# Editing a minibinder against RNA pyrophosphohydrolase

An arginine near the start of the chain marks this site on RNA pyrophosphohydrolase from Pseudomonadota, placing a positive charge beside a cluster of aromatic and aliphatic side chains. The binder is a helical miniprotein of 65 residues. All structures and binding effects here are computed, and none is measured.

Target: MNLYRQGVGIVLINTNKQVFTGRRMDMLKDVWQMPQGGINDKEDRLSAAYRELEEETSIKPHMISIIAQTKDLLSYDFPENLSKNVMGGKFSGQQQRWYLCMFLGSESDINVNTKDPEFDSWCWMDPEELIVQIVDFKKSVYKMVFKEFSEKLNK

Starting binder: DEEYQVDIIEFLYEVIDMFKEDDDFTSEEIDSLEDALKEAVKNVATLEQLEKVQEKFKEVIESKQ

The predicted pose of the binder on its target:
Amino acid sequence: MNLYRQGVGIVLINTNKQVFTGRRMDMLKDVWQMPQGGINDKEDRLSAAYRELEEETSIKPHMISIIAQTKDLLSYDFPENLSKNVMGGKFSGQQQRWYLCMFLGSESDINVNTKDPEFDSWCWMDPEELIVQIVDFKKSVYKMVFKEFSEKLNK
Amino acid sequence: DEEYQVDIIEFLYEVIDMFKEDDDFTSEEIDSLEDALKEAVKNVATLEQLEKVQEKFKEVIESKQ
């Protein structure tokens, strides 16, 4: 049986149906991704989504409205050769619940310079552009997320 | 091939995040691995440097067996 790290992801949209994305710190080149993270002990997934968003962006729970979530947990695999080489194949990837959220705050409320920063910059990005900007092994889960939310992401 | 190096780097950050959730790994071990990865990235993360970082991760993981 393959093990998957349990997590959450956040599709945060503005009124133009663009998604919030951050530029990852400490990468060889620009890599952009939506906020995501793991689930703390005894924490439910929705609570984890609010917590991860705030930790990475300073966006507080009252600044968003939850519109939808993915029906099933969505998974992505790590590159198999890397997982086998480093971990003996112990973990295959991540399994995540994704939440679609409307941004209700002001852009001045967004601050990625947090205590333990994940991002050094942010922007609103069209979903099609973000598919280009995410690392290769996460492209499939991003495509599944955007497909599931497509009716709500259409402009 | 920067695309492959980016995949290795992101994979190793994901492994660090998983270790932070696992009681078998001490904060000293996690910090050492994260520092090694960040140092390799600052030095243009050649495949040879990333192979050395992967070996450090592998050594820590194997020490738990």

Binder helix 1 supplies most of the interface. Its E10 and E14 meet the target's R5, R24 and K138, while its F11, V15 and M18 lie along a nonpolar patch including target F78, L82, V86 and M87. Binder helix 2 reaches target D26 and M27, and helix 3 reaches N85 to M87. Edits always refer to the binder, and each mutant is made from, and compared with, the best design so far.

## E3->I, E14->D and D17->S

With E3->I, E14->D and D17->S, predicted affinity is lower. In helix 1, I3 gives up the salt bridge to target K29. D14, shorter than glutamate, pairs with target R24 and K138 but no longer reaches R5, Y76, F78 or Q94. Position 17 only grazes target R5 either way. The lost polar contacts are a plausible cost, and the starting design stays.

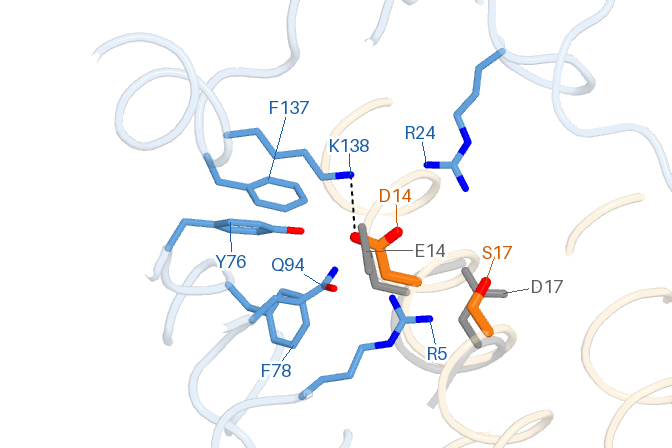
E14->D and D17->S near target R5, R24, Y76 and K138, with old side chains gray, new ones orange and target residues blue. The close-ups each come from a single predicted structure, whose polar contacts are dashed; the discussion ignores those that don't recur across predictions.

## Y4->K, L12->Q and D17->T

Together, Y4->K, L12->Q and D17->T are predicted to weaken binding greatly. Before the edits, Y4 hydrogen-bonds to target N81, while L12 and D17 have only marginal contact. The mutant has no reliable placement, so its contacts cannot be read. A polar glutamine might disturb the binder's own packing, but no edit can be singled out.

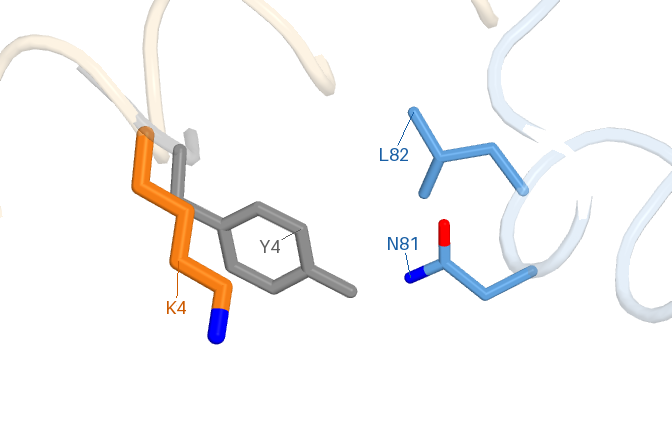
Y4->K beside target N81 and L82.

## E10->Y and V15->K

The mutant with E10->Y and V15->K is predicted to bind far worse. E10 normally forms salt bridges with target R24 and K138, and V15 rests against target M87. The model cannot settle on a bound arrangement. Removing an acid from a basic pocket and putting a charge beside methionine could both contribute.

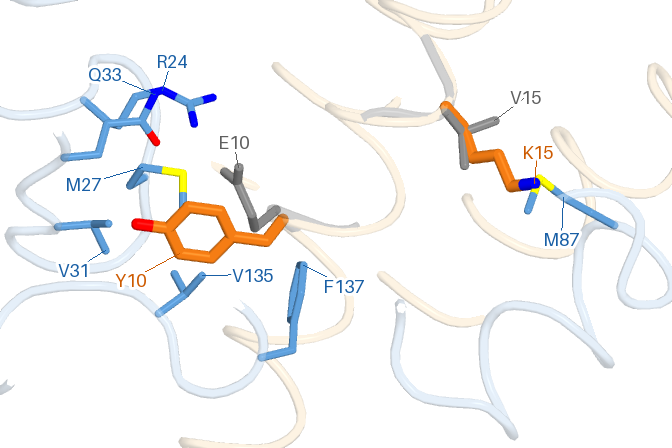
E10->Y and V15->K laid onto the earlier design's pose, with target R24, M87, V135 and F137.

## F11->L and E21->K

Combining F11->L with E21->K is computed to be strongly unfavorable. The smaller L11 keeps target F78, L82 and V86 but loses S83 and M87, and binder M18 also leaves M87. K21 trades the salt bridge to target R5 for contacts with G38 and N40, close to the like-charged R51. Thinner nonpolar coverage and the charge reversal are both likely costs.

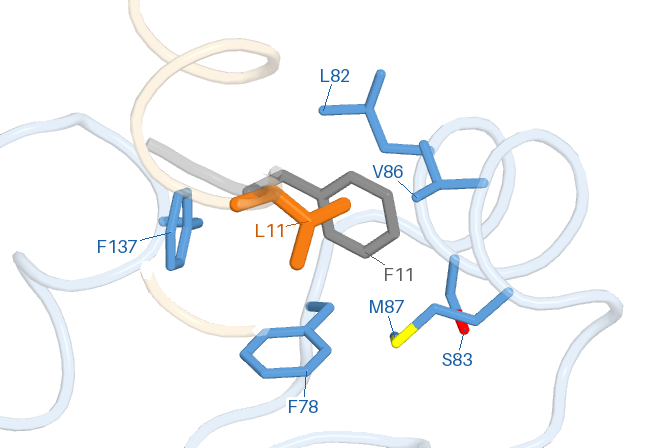
F11->L among target F78, L82, S83, V86 and M87.

## E10->Q, E14->K and E21->M

Predicted affinity is much lower after E10->Q, E14->K and E21->M. These edits remove the glutamates that pair with target R5, R24 and K138, and add a positive charge in their midst. No dependable complex emerges, which is consistent with a loss of charge complementarity along helix 1.

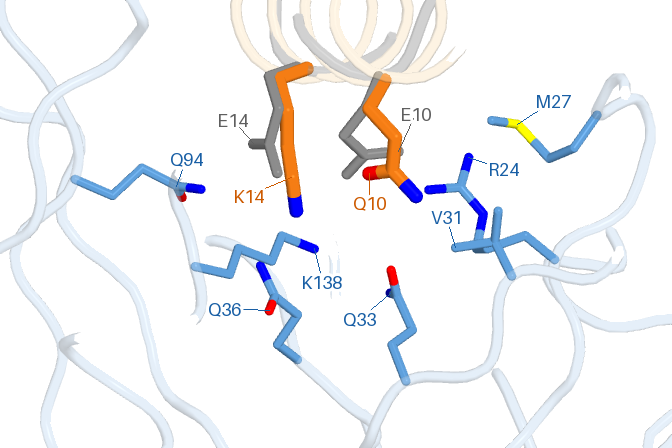
E10->Q and E14->K with target R24, Q33, Q94 and K138.

## E3->I, I9->L and K58->I

The set E3->I, I9->L and K58->I is predicted to weaken binding sharply. I3 again forfeits the salt bridge to target K29. L9 keeps target M27 and adds L28, which binder A45 no longer touches. In helix 3, I58 settles against target N85 and V86. The added nonpolar contact does not rescue the mutant, and the contacts do not explain so large a drop.

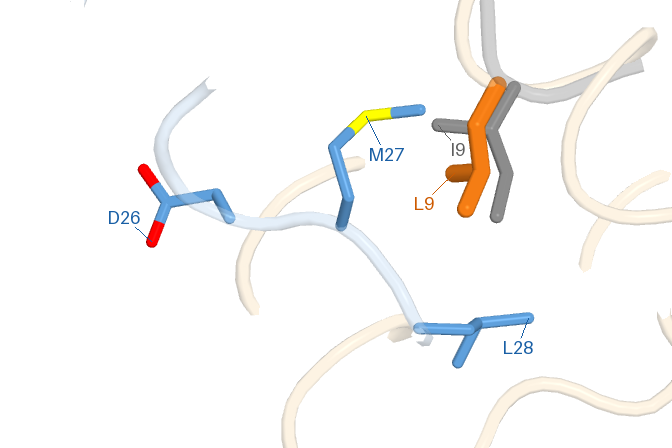
I9->L next to target D26, M27 and L28.

## E10->Y, F11->D and E21->G

With E10->Y, F11->D and E21->G, the binder is predicted to bind much worse. Y10 hydrogen-bonds to target Q33 and K138 but cannot replace glutamate's salt bridges. D11 hydrogen-bonds to target Y76 and touches P79 and L82, leaving F78, V86 and M87, which the ring covered. G21 loses target R5. Charge pairing and nonpolar burial suffer together, so either may account for the result.

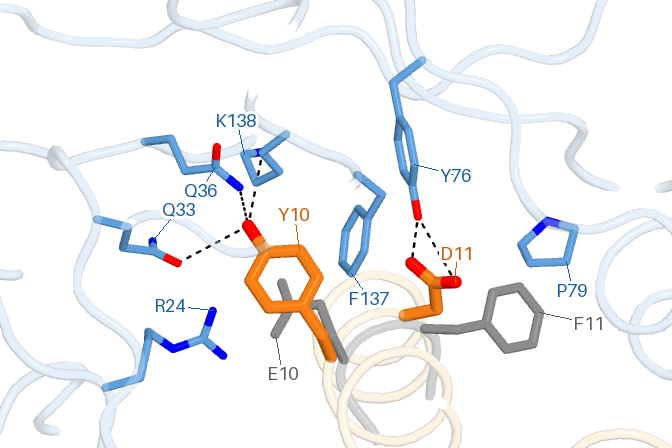
E10->Y and F11->D near target R24, Q33, Y76, P79 and K138.

## E10->Q, E21->N and F57->G

The edits E10->Q, E21->N and F57->G are computed to be highly unfavorable. Q10 stays against target V135 and F137, but a hydrogen bond to Q33 replaces the salt bridges. N21 likewise swaps its charge pair for hydrogen bonds to target R5, N40 and the G38 backbone. Amides may be poor substitutes for acids here. Position 57 hardly meets the target, though glycine could destabilize helix 3.

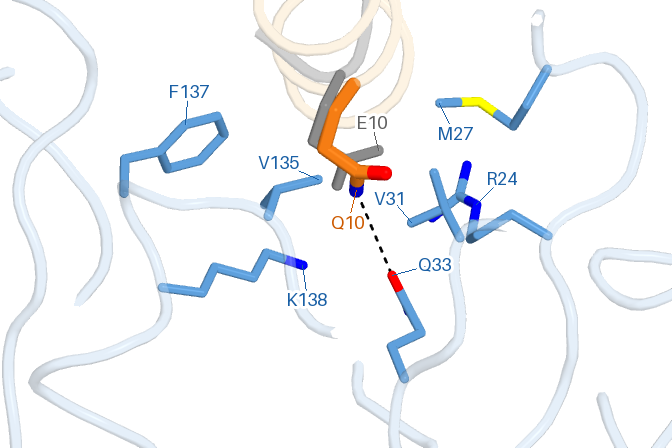
Q10 from the E10->Q edit, with target R24, Q33, V135, F137 and K138.

## M18->I

On its own, M18->I is predicted to strengthen binding. Toward the end of helix 1, isoleucine touches the same target residues as methionine: R5, F78, M87 and F91. Binder V6 gains contact with target V135, E14 with Y76, and D17 with R5. A stiffer, branched side chain may fill this nonpolar hollow more snugly and seat the helix better. This mutant becomes the best design so far.

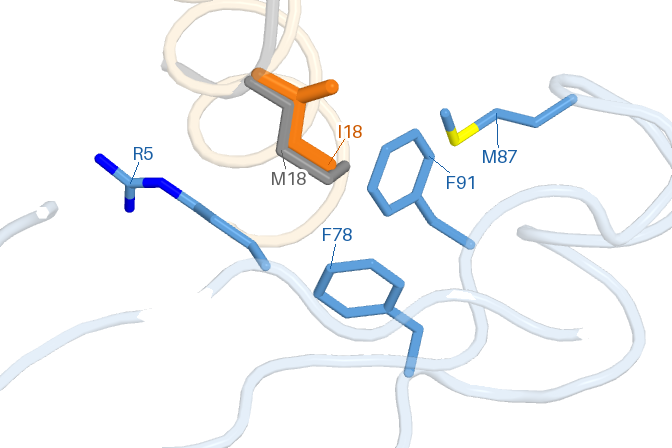
M18->I among target R5, F78, M87 and F91.

## D17->G

D17->G leaves predicted affinity about the same. In the I18 design, D17 forms a salt bridge with target R5. Glycine gives this up, but binder E14 pairs with R5 instead, which may compensate. The edit is not kept.

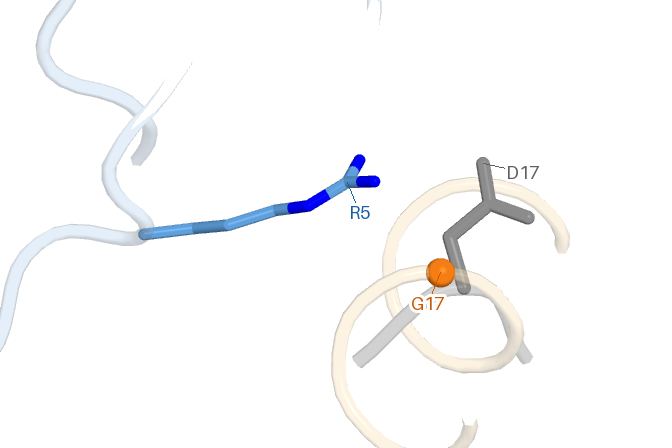
D17->G beside target R5.

## D17->N

The D17->N mutant is predicted to bind about as well as the best design so far. Asparagine still lies against target R5, without the salt bridge. Alongside the glycine result, this suggests that a charge at position 17 is dispensable. D17 stays for this comparison's lack of gain.

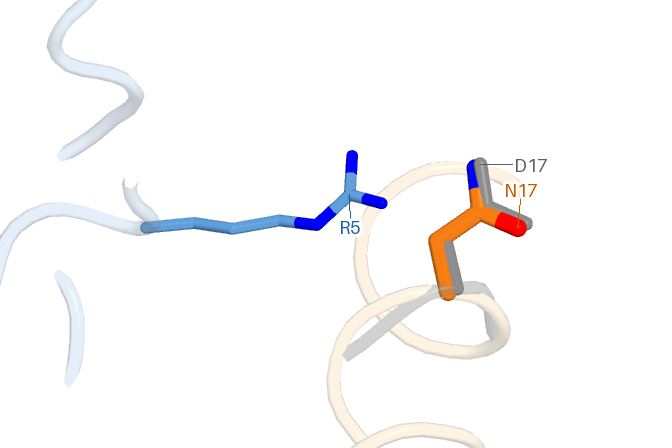
D17->N and target R5.

## F11->E

F11->E is predicted to weaken binding severely. The ring spans target F78, L82, S83, V86 and M87, whereas glutamate retains only L82 and shifts toward F137. Binder Y4 also loses its hydrogen bond to target N81. This lone edit isolates position 11, and the patch appears to need a large hydrophobic group, as the leucine and aspartate mutants also suggest.

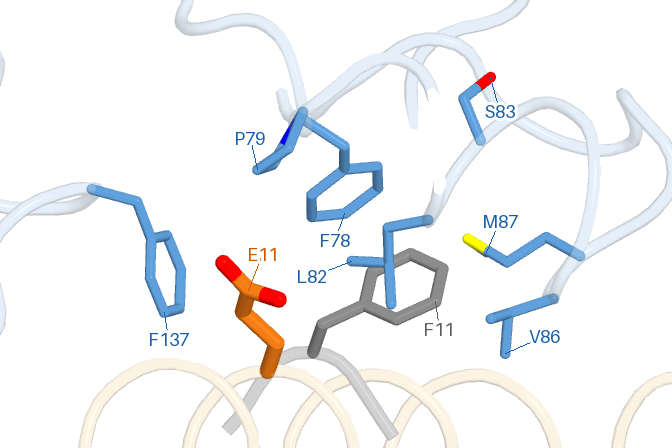
F11->E with target F78, L82, V86, M87 and F137.

## Y13->R, E14->K and I18->V

After Y13->R, E14->K and I18->V, predicted affinity is far lower. R13 loses tyrosine's contact with target M27 and its hydrogen bond to the D26 backbone, and sits near R24. K14 abandons target Y76, Q94 and K138 and lies close to R5 and R24. The smaller V18 no longer reaches target F78 or M87. Charge repulsion and an underfilled hollow may both be responsible.

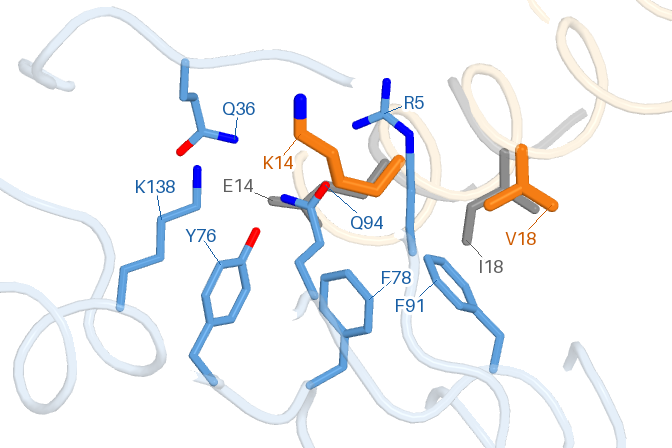
E14->K and I18->V near target R5, Y76, F78, F91 and K138.

## F57->L

The single edit F57->L is computed to be very unfavorable. In helix 3, phenylalanine only brushes target V86, and leucine actually makes fuller contact with it. Meanwhile, binder E2, Y4 and V6 lose their contacts with target L28, N81 and V135. The local contacts do not explain the loss. The ring may instead support the binder's core and position helix 1, which would also fit the earlier glycine mutant.

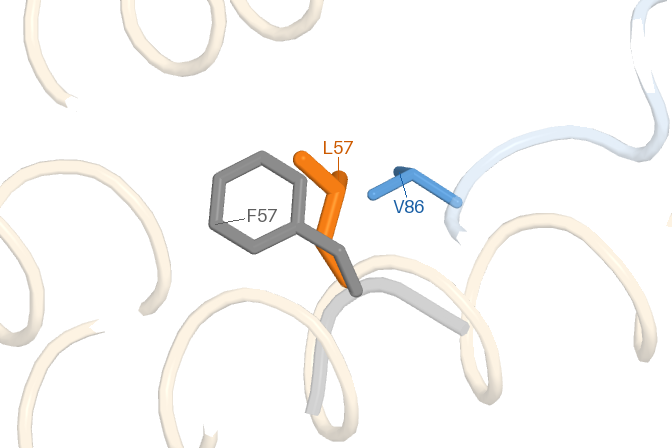
F57->L beside target V86.

## I9->L

With I9->L alone, the binder is predicted to bind worse. Leucine again touches target L28 as well as M27, but binder E2 loses L28, V6 loses V135, and V41 loses M27. Moving the side chain's branch point seems to unsettle the neighbors around this target loop. I9 is retained.

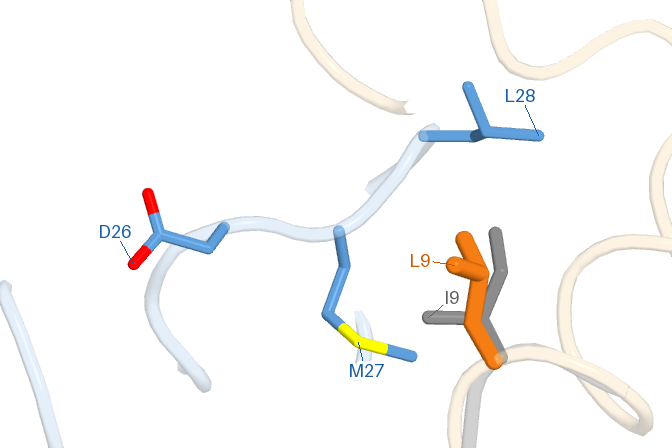
I9->L against the target loop of D26, M27 and L28.

## E2->K and V15->I

E2->K with V15->I has little effect on predicted affinity. At the start of helix 1, K2 largely withdraws from target L28, while I15 meets target M87 just as valine does. Both changes appear tolerated, although their effects could cancel. Neither is carried forward.

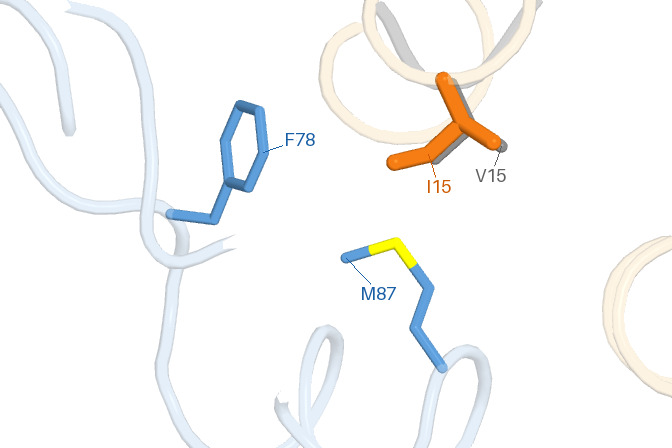
V15->I with target F78 and M87.

## I9->R and E14->N

The pair I9->R and E14->N is predicted to weaken binding greatly. R9 lies along target M27 and L28 and hydrogen-bonds to the D26 backbone, a bond that binder Y13 loses. N14 keeps target F78 and Q94 but drops the hydrogen bond to Y76 and the salt bridge to K138. A shorter, neutral side chain probably serves this pocket poorly, though R9 may share the cost.

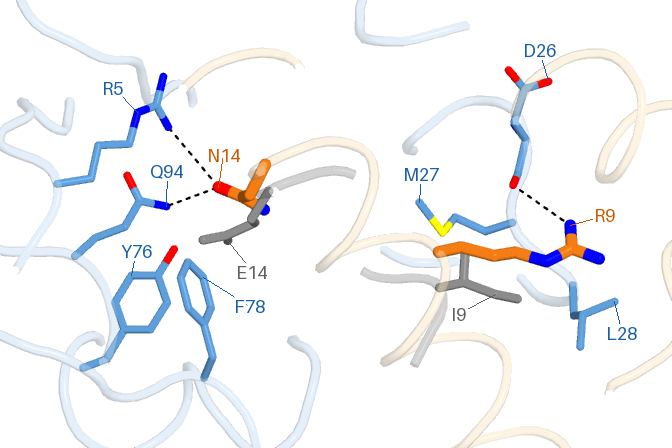
E14->N and I9->R with target D26, M27, L28, Y76, F78 and Q94.

## D7->T, D17->G and A36->T

For D7->T, D17->G and A36->T together, predicted affinity is higher. T7 preserves the contact with target F137 and removes a negative charge close to target D136. With G17, binder E14 again pairs with target R5. Position 36, in helix 2, has no lasting target contact before or after. Since D17->G alone is neutral, relief of repulsion at position 7 is a reasonable explanation, but it is not isolated. All three edits are carried forward.

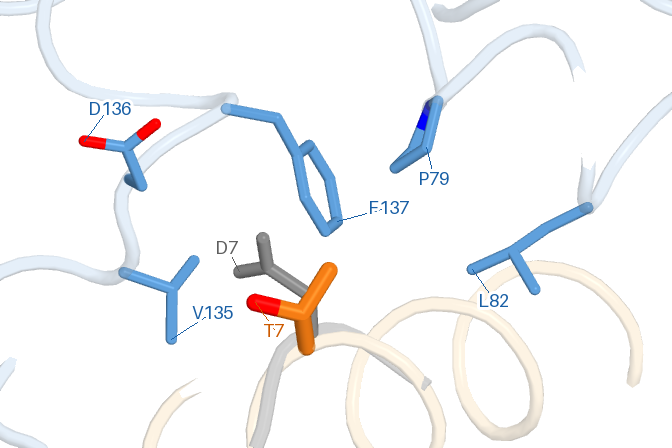
D7->T near target V135, D136 and F137.

## V44->G and V60->L

The mutant carrying V44->G and V60->L is predicted to bind better. Position 44, in a loop, only skims target L28 with either residue, and position 60, in helix 3, stays off the interface. Binder E14 regains close contact with target Y76, but the contacts explain little. Glycine may ease the turn, or leucine may improve the helix and its packing. Both edits are kept.

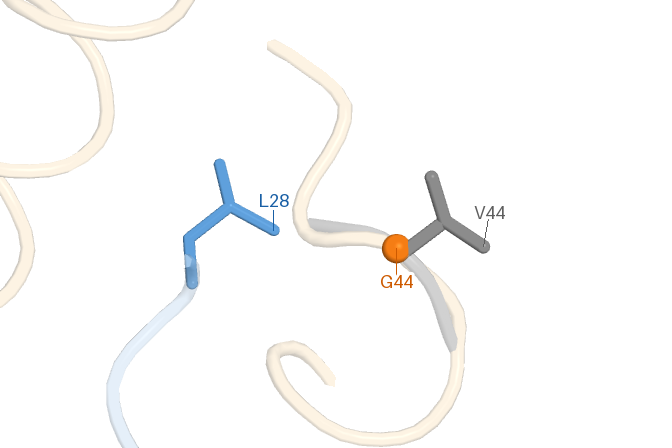
V44->G beside target L28.

## The resulting design

The best design overall carries D7->T, D17->G, M18->I, A36->T, V44->G and V60->L. It is predicted to bind far better than the starting design, and its interface is modelled with confidence.

Final binder: DEEYQVTIIEFLYEVIGIFKEDDDFTSEEIDSLEDTLKEAVKNGATLEQLEKVQEKFKELIESKQ

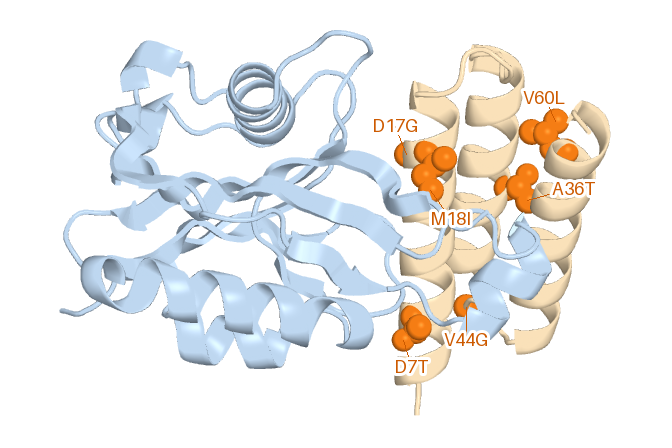
The whole final complex, with the target pale blue, the binder pale orange and side chains that differ from the start as orange spheres.

## What this target wants

The predictions favor a helix that presents acids to the target's basic residues and hydrophobic groups to the patch beside them. Binder E10 pairs with target R24 and K138. E14 pairs with R5 and K138 and hydrogen-bonds to Y76 and Q94, while E21 also pairs with R5. Every mutant replacing one of these glutamates is predicted to bind worse, although each carries other edits too.

On the nonpolar side, the predictions favor phenylalanine at binder position 11, across target F78, L82, V86 and M87, and isoleucine at 18, against F78, M87 and F91. Valine or isoleucine suits position 15, and isoleucine is preferred to leucine at 9, beside target M27. A neutral residue at 7, near target D136, appears helpful, and position 17 tolerates losing its charge.

The changes to avoid are positive charges facing target R5, R24 and K138, acids in the nonpolar patch, and replacement of binder F57, which seems to matter structurally despite its slight contact with the target.